# A nanobody against a pterin diphosphokinase

The target was 2-amino-4-hydroxy-6-hydroxymethyldihydropteridine diphosphokinase from Poribacteria bacterium.

Target sequence: MAYVGLGSNVGDRLANLRAATEMLEGDGCRVTVASSVYETEPVGYADQDWFLNAVVGVRVRATAHGLHARLKGIEAEMGRRSRHRWGPREIDLDLLLFEDEALRGDDLTIPHPRMHERAFVMMPLAEVAPDVEPPTMCGNLREILERLDDAAQVRLAHPPAALMVPSQEQREA

Starting nanobody, numbered sequentially: QVQLVESGGGLVQVGGSLRLSCVVSGSVDILFLMGWYRQAPGKRREMVADIIIGGGENYAGSVKGRFTISRDNAKKTSYLQMNNVKPEDTGVYYCRLLNRGQYWGQGTQVTVSS

All structures and outcomes were computed, with a predicted interface score standing in for laboratory measurement.

## The loops facing target Glu127 and Glu146

The first variant combined p.Val28Ile (CDR1), p.Gly54Asn (CDR2) and p.Leu98Ile (CDR3). Val28 had no stable contact, Gly54 hydrogen-bonded through its backbone to target Glu127, and Leu98 lay against target Arg142, Leu145 and Glu146. The variant was predicted to strengthen binding and became the current lead. Ile28 stayed clear of the target, Asn54 rested on Glu127 and bonded to its backbone, and Ile98 kept Leu145 and Glu146. Asparagine's larger contact surface may have helped, although no replacement was tested alone.

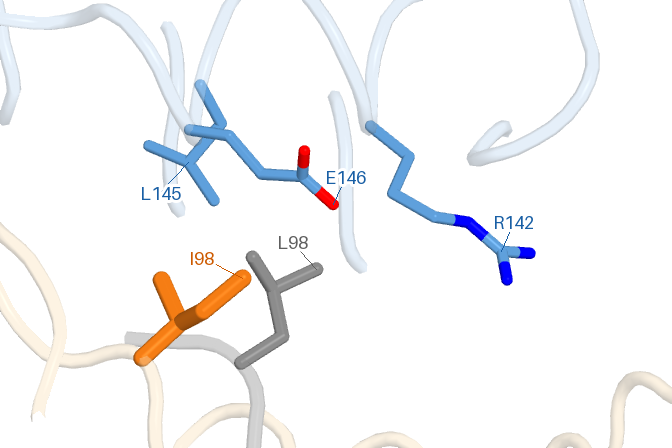
The p.Leu98Ile replacement, with the old side chain gray, the new one orange, and target Arg142, Leu145 and Glu146 blue. Here and below, any dashes link polar atoms that lie close in one sampled model; the description keeps to bonds found in a majority of the models.

Next came p.Met34Leu, p.Ile53Met and p.Asn54Ala. Met34 had no lasting contact, while CDR2 residues Ile53 and Asn54 both met target Glu127, with Ile53 also reaching target Leu156. Predicted binding was greatly impaired, and no reliable pose emerged. Losing an amide and a branched side chain together may have loosened the hold around Glu127.

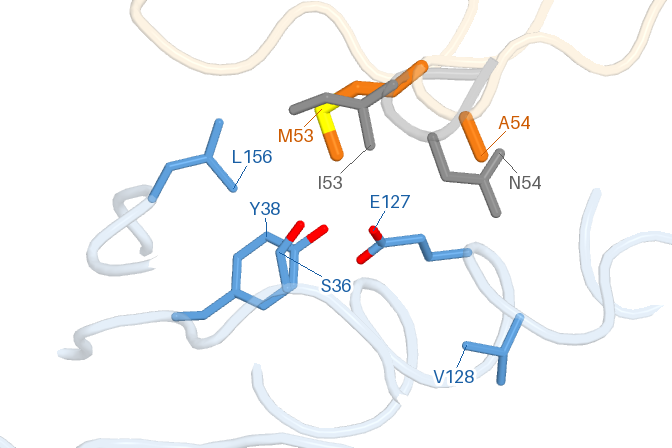
The p.Ile53Met and p.Asn54Ala replacements near target Tyr38, Glu127 and Leu156.

In CDR3, p.Gly101Met replaced a glycine that only grazed target Leu148. Expected affinity was essentially unchanged, and the current lead stayed. Met101 merely brushed target Asp149, suggesting that the added bulk found little to fill.

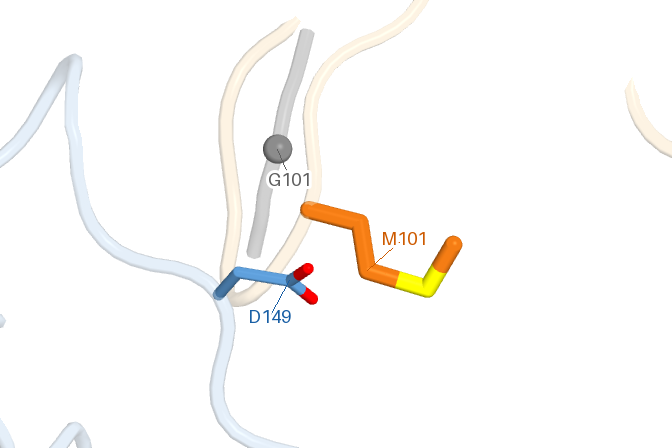
The p.Gly101Met replacement beside target Asp149.

## CDR1 and the patch around target Met123

Another variant carried p.Asp29Phe, p.Ile30Leu and p.Asn99Gly. Asp29 skimmed target Val154 and Arg155, Ile30 sat against those residues plus target Tyr38 and Met123, and Asn99 lightly touched Met123. This combination was far inferior by the score and could not be placed with confidence. Phenylalanine may have suited the position near Arg155 poorly, or glycine may have made CDR3 too flexible.

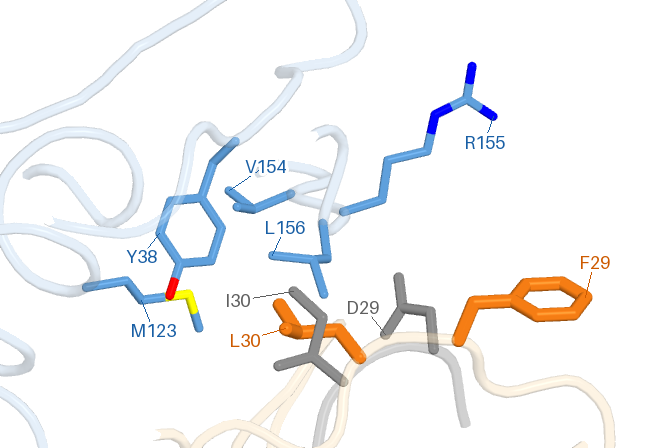
The p.Ile30Leu and p.Asp29Phe replacements near target Tyr38, Met123, Val154 and Arg155.

The replacement p.Leu33Phe enlarged a CDR1 side chain resting on target Arg142. It was predicted to weaken binding and was dropped. Phe33 still met Arg142, so the contacts did not explain the loss.

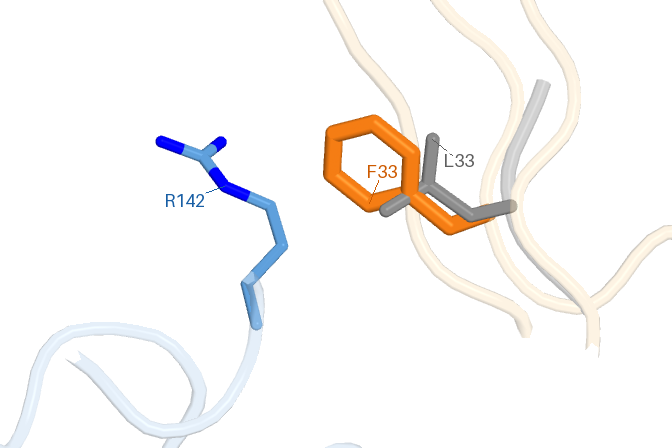
The p.Leu33Phe replacement against target Arg142.

The following variant joined p.Phe32Leu, p.Ile98Ala and p.Arg100Ile. Phe32 covered target Met123, Ala126, Glu127 and Leu145, and Ile98 met target Leu145 and Glu146. Arg100 lay on Met123 and hydrogen-bonded to the backbone of target Ala152. Expected affinity fell sharply, leaving no dependable pose. Shrinking two hydrophobic side chains while removing a hydrogen-bond donor plausibly cost too much of the interface.

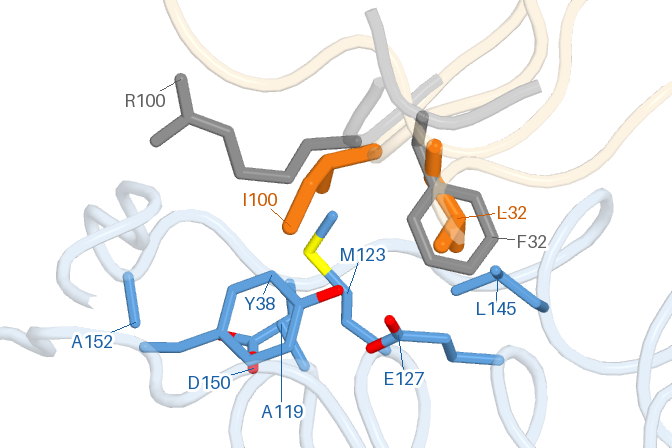
The p.Arg100Ile and p.Phe32Leu replacements near target Met123, Glu127, Leu145 and Ala152.

## The edges of CDR2, CDR3 and CDR1

In CDR2, p.Gly56Asn altered a position with no persistent target contact. The variant was superior by the score and took over as the current lead. Asn56 only brushed target Glu127, which hardly accounted for the gain. Replacing a flexible glycine may have steadied the loop.

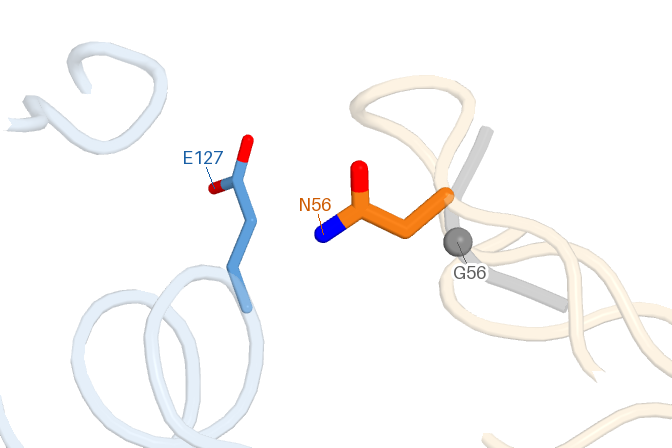
The p.Gly56Asn replacement near target Glu127.

At the end of CDR3, p.Gln102Arg replaced another residue without a stable contact. It was expected to reduce affinity and was not kept. Arg102 nevertheless lay against target Glu146 and formed a salt bridge with it. The contacts left the loss unexplained, and showed that a new charge pair need not improve a design.

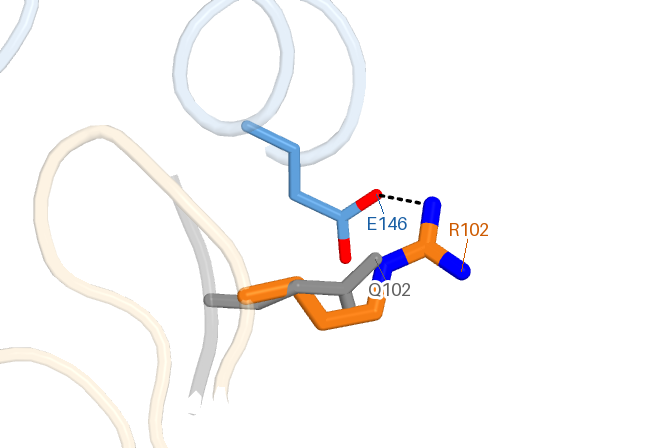
The p.Gln102Arg replacement beside target Glu146.

The same p.Gln102Arg was then combined with p.Asp29Glu and p.Leu31Ile in CDR1. Asp29 now hydrogen-bonded to the backbone of target Val154, while Leu31 and Gln102 had no regular partners. The variant was predicted to impair binding severely and gave no credible pose. Lengthening residue 29 or shifting the branch of residue 31 may have disturbed CDR1 in this setting.

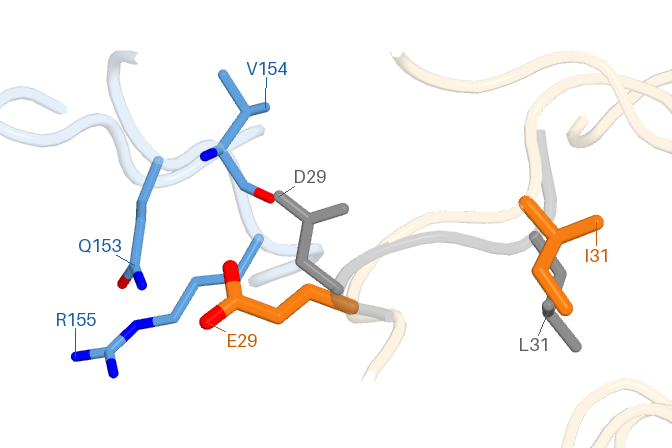
The p.Asp29Glu and p.Leu31Ile replacements near target Gln153, Val154 and Arg155, with the variant laid onto the earlier design's pose.

## The target's Arg142 helix and Val154 strand

With p.Ile98Lys, a charged side chain replaced the CDR3 isoleucine lying on target Leu145 and Glu146. The variant was inferior by the score, so Ile98 remained. Lys98 kept both contacts and hydrogen-bonded to the backbones of target Leu145 and Leu148. However, binder Ile30 lost target Val154 and Arg155, and binder Phe32 lost target Ala126. The new bonds may not have repaid that shift or the cost of stripping water from lysine.

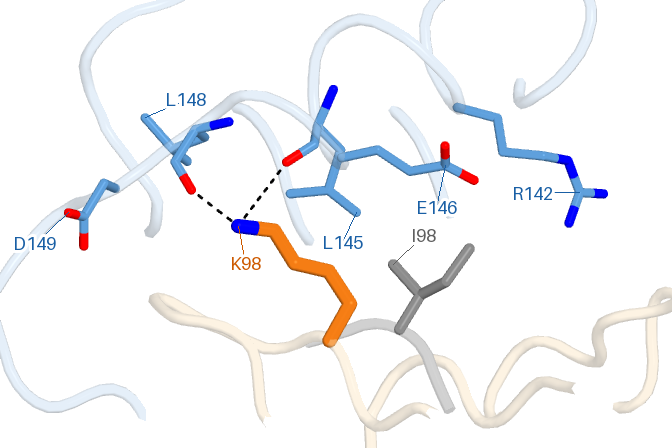
The p.Ile98Lys replacement near target Leu145, Glu146 and Leu148.

The next variant brought together p.Ile30Leu, p.Glu57Thr and p.Arg100Ser. Ile30 contacted target Tyr38, Met123, Val154 and Arg155, whereas Glu57 in CDR2 had no steady partner. Arg100 lay along target Ala119, Met123 and Leu148 and bonded to the backbone of target Ala152. Binding was predicted to improve, making this the current lead.

Leu30 kept all its predecessor's partners except Arg155, and Thr57 grazed target Arg142. Ser100 preserved the Ala152 bond and touched Val154. Elsewhere, binder Phe32 gained Tyr38 and binder Asp50 reached Arg142, so the smaller serine may have let the nanobody settle differently. Leucine at position 30 was evidently compatible with a gain, despite its part in an earlier loss.

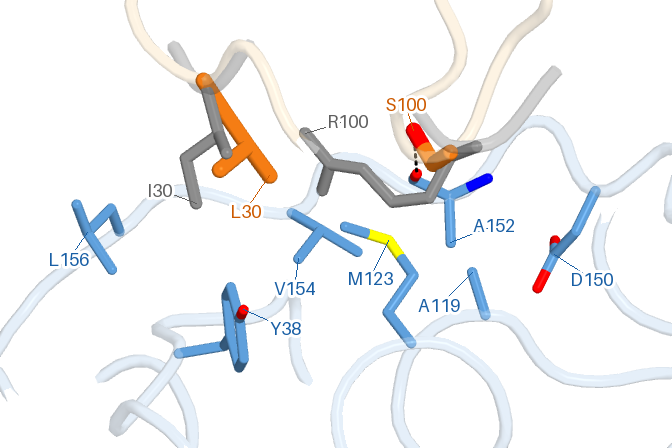
The p.Arg100Ser and p.Ile30Leu replacements near target Tyr38, Met123, Ala152 and Val154, with the old binder laid onto the new pose.

In CDR2, p.Ile52Leu reshaped a side chain touching target Pro130 and Arg142. Predicted binding stayed about level, and the current lead was retained. Leu52 kept both partners, suggesting that this site accepted either branching pattern.

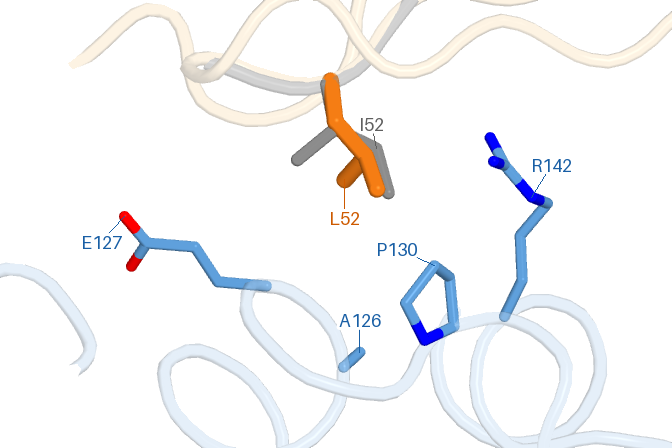
The p.Ile52Leu replacement near target Pro130 and Arg142.

A further variant combined p.Asp29Glu, p.Leu30Phe, p.Ile52Leu and p.Gln102Arg. In the current lead, Asp29 had no stable contact, Leu30 met target Tyr38, Met123 and Val154, and Ile52 met target Pro130 and Arg142. Gln102 now bonded to the backbones of target Glu146 and Leu148. The combination was expected to enhance affinity and became the current lead.

Phe30 extended Leu30's contacts to target Arg155 and Leu156, and Glu29 rested on Arg155. Leu52 kept only Pro130, Arg102 added a bond to the backbone of target Leu145, and binder Ser100 switched its bond to the backbone of Val154. The aromatic ring plausibly covered this largely hydrophobic patch better, though its contribution was not isolated. Glu29 and Arg102 had both appeared in losing variants, so their value probably depended on their surroundings.

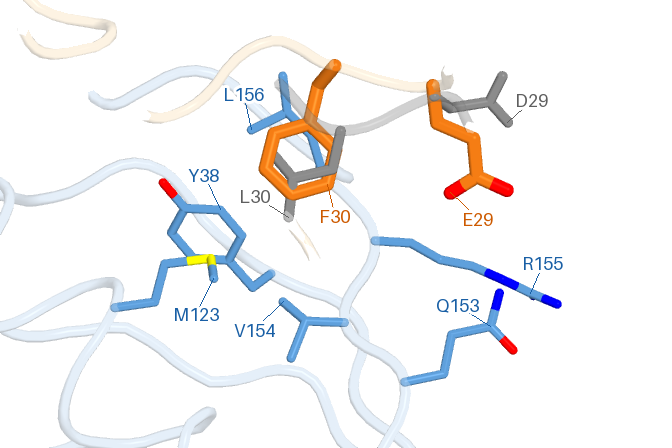
The p.Leu30Phe and p.Asp29Glu replacements near target Tyr38, Met123, Val154, Arg155 and Leu156.

## The aromatic pair and its flanking loops

The replacements p.Phe30Lys, p.Ile98Leu and p.Ser100Arg were made together. Phe30 spanned target Tyr38, Met123 and Val154 to Leu156, Ile98 touched target Glu146, and Ser100 bonded to the Val154 backbone. The variant was predicted to weaken binding greatly, and its pose was unresolved. Leu98 and Arg100 had both been present in the starting design, so suspicion fell on Lys30, which put a positive charge on a hydrophobic patch beside Arg155.

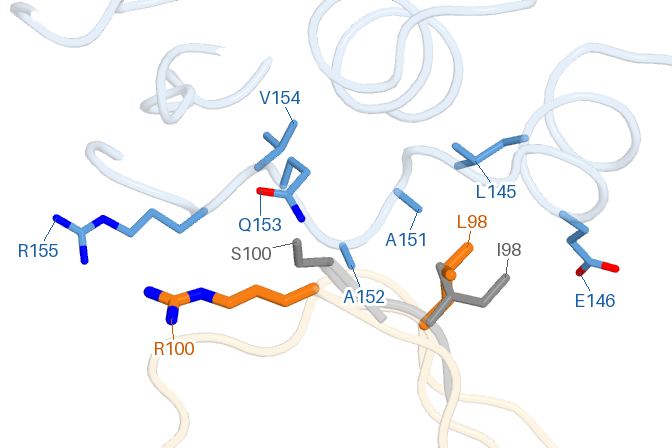
The p.Ser100Arg and p.Ile98Leu replacements near target Leu145, Glu146, Ala152 and Val154.

Another variant carried p.Phe32Asp, p.Asn56Ile and p.Thr57Ile. Phe32 lay on target Tyr38, Met123, Glu127 and Leu145, while Asn56 now hydrogen-bonded to target Arg142 and Thr57 skimmed it. The variant was far inferior by the score and lacked a trustworthy pose. Aspartate probably sacrificed hydrophobic contact while placing a like charge near Glu127, and the Ile56 side chain could not reproduce asparagine's hydrogen bond.

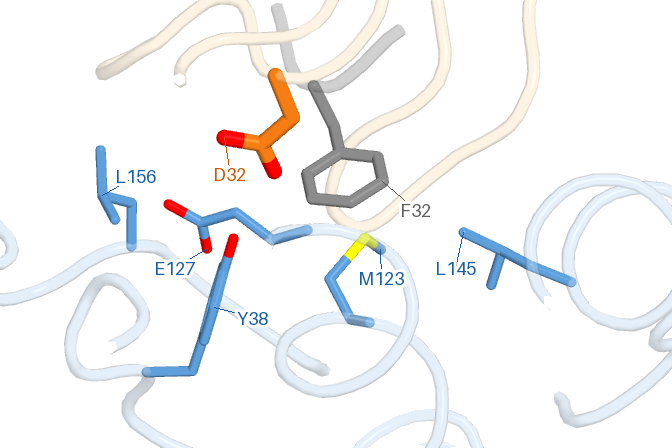
The p.Phe32Asp replacement near target Tyr38, Met123, Glu127 and Leu145.

## What the target favored

The best design was the lead that introduced Phe30. It was far superior to the start by the score, with a confidently predicted interface.

Final nanobody: QVQLVESGGGLVQVGGSLRLSCVVSGSIEFLFLMGWYRQAPGKRREMVADILINGNTNYAGSVKGRFTISRDNAKKTSYLQMNNVKPEDTGVYYCRLINSGRYWGQGTQVTVSS

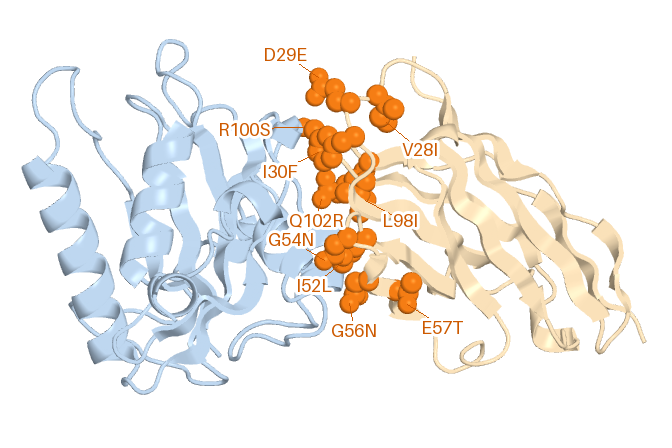
The final complex, with the target pale blue, the binder pale orange and side chains differing from the start as orange spheres.

The predictions favored a hydrophobic center, with binder Phe30 and Phe32 covering target Tyr38 and Met123 and reaching toward Leu156 and Leu145, respectively. Branched aliphatic residues flanked it: binder Leu52 on target Pro130, Ile53 on Glu127 and Leu156, and Ile98 on Glu146.

Around that center, they favored polar partners. Target Arg142 paired with binder Asp50 and Asn56, and target Glu146 with binder Arg96 and framework Tyr37. Binder Asn54, Ser100 and Arg102 bonded to the target backbone at Glu127, Val154 and the stretch around Glu146, respectively.

The predictions disfavored phenylalanine at binder position 33 and lysine at 98. Less directly, through combined replacements, they argued against charge at 30 or 32 and against shrinking Phe32 and Ile98 together. Added hydrogen bonds and salt bridges did not by themselves ensure stronger predicted binding.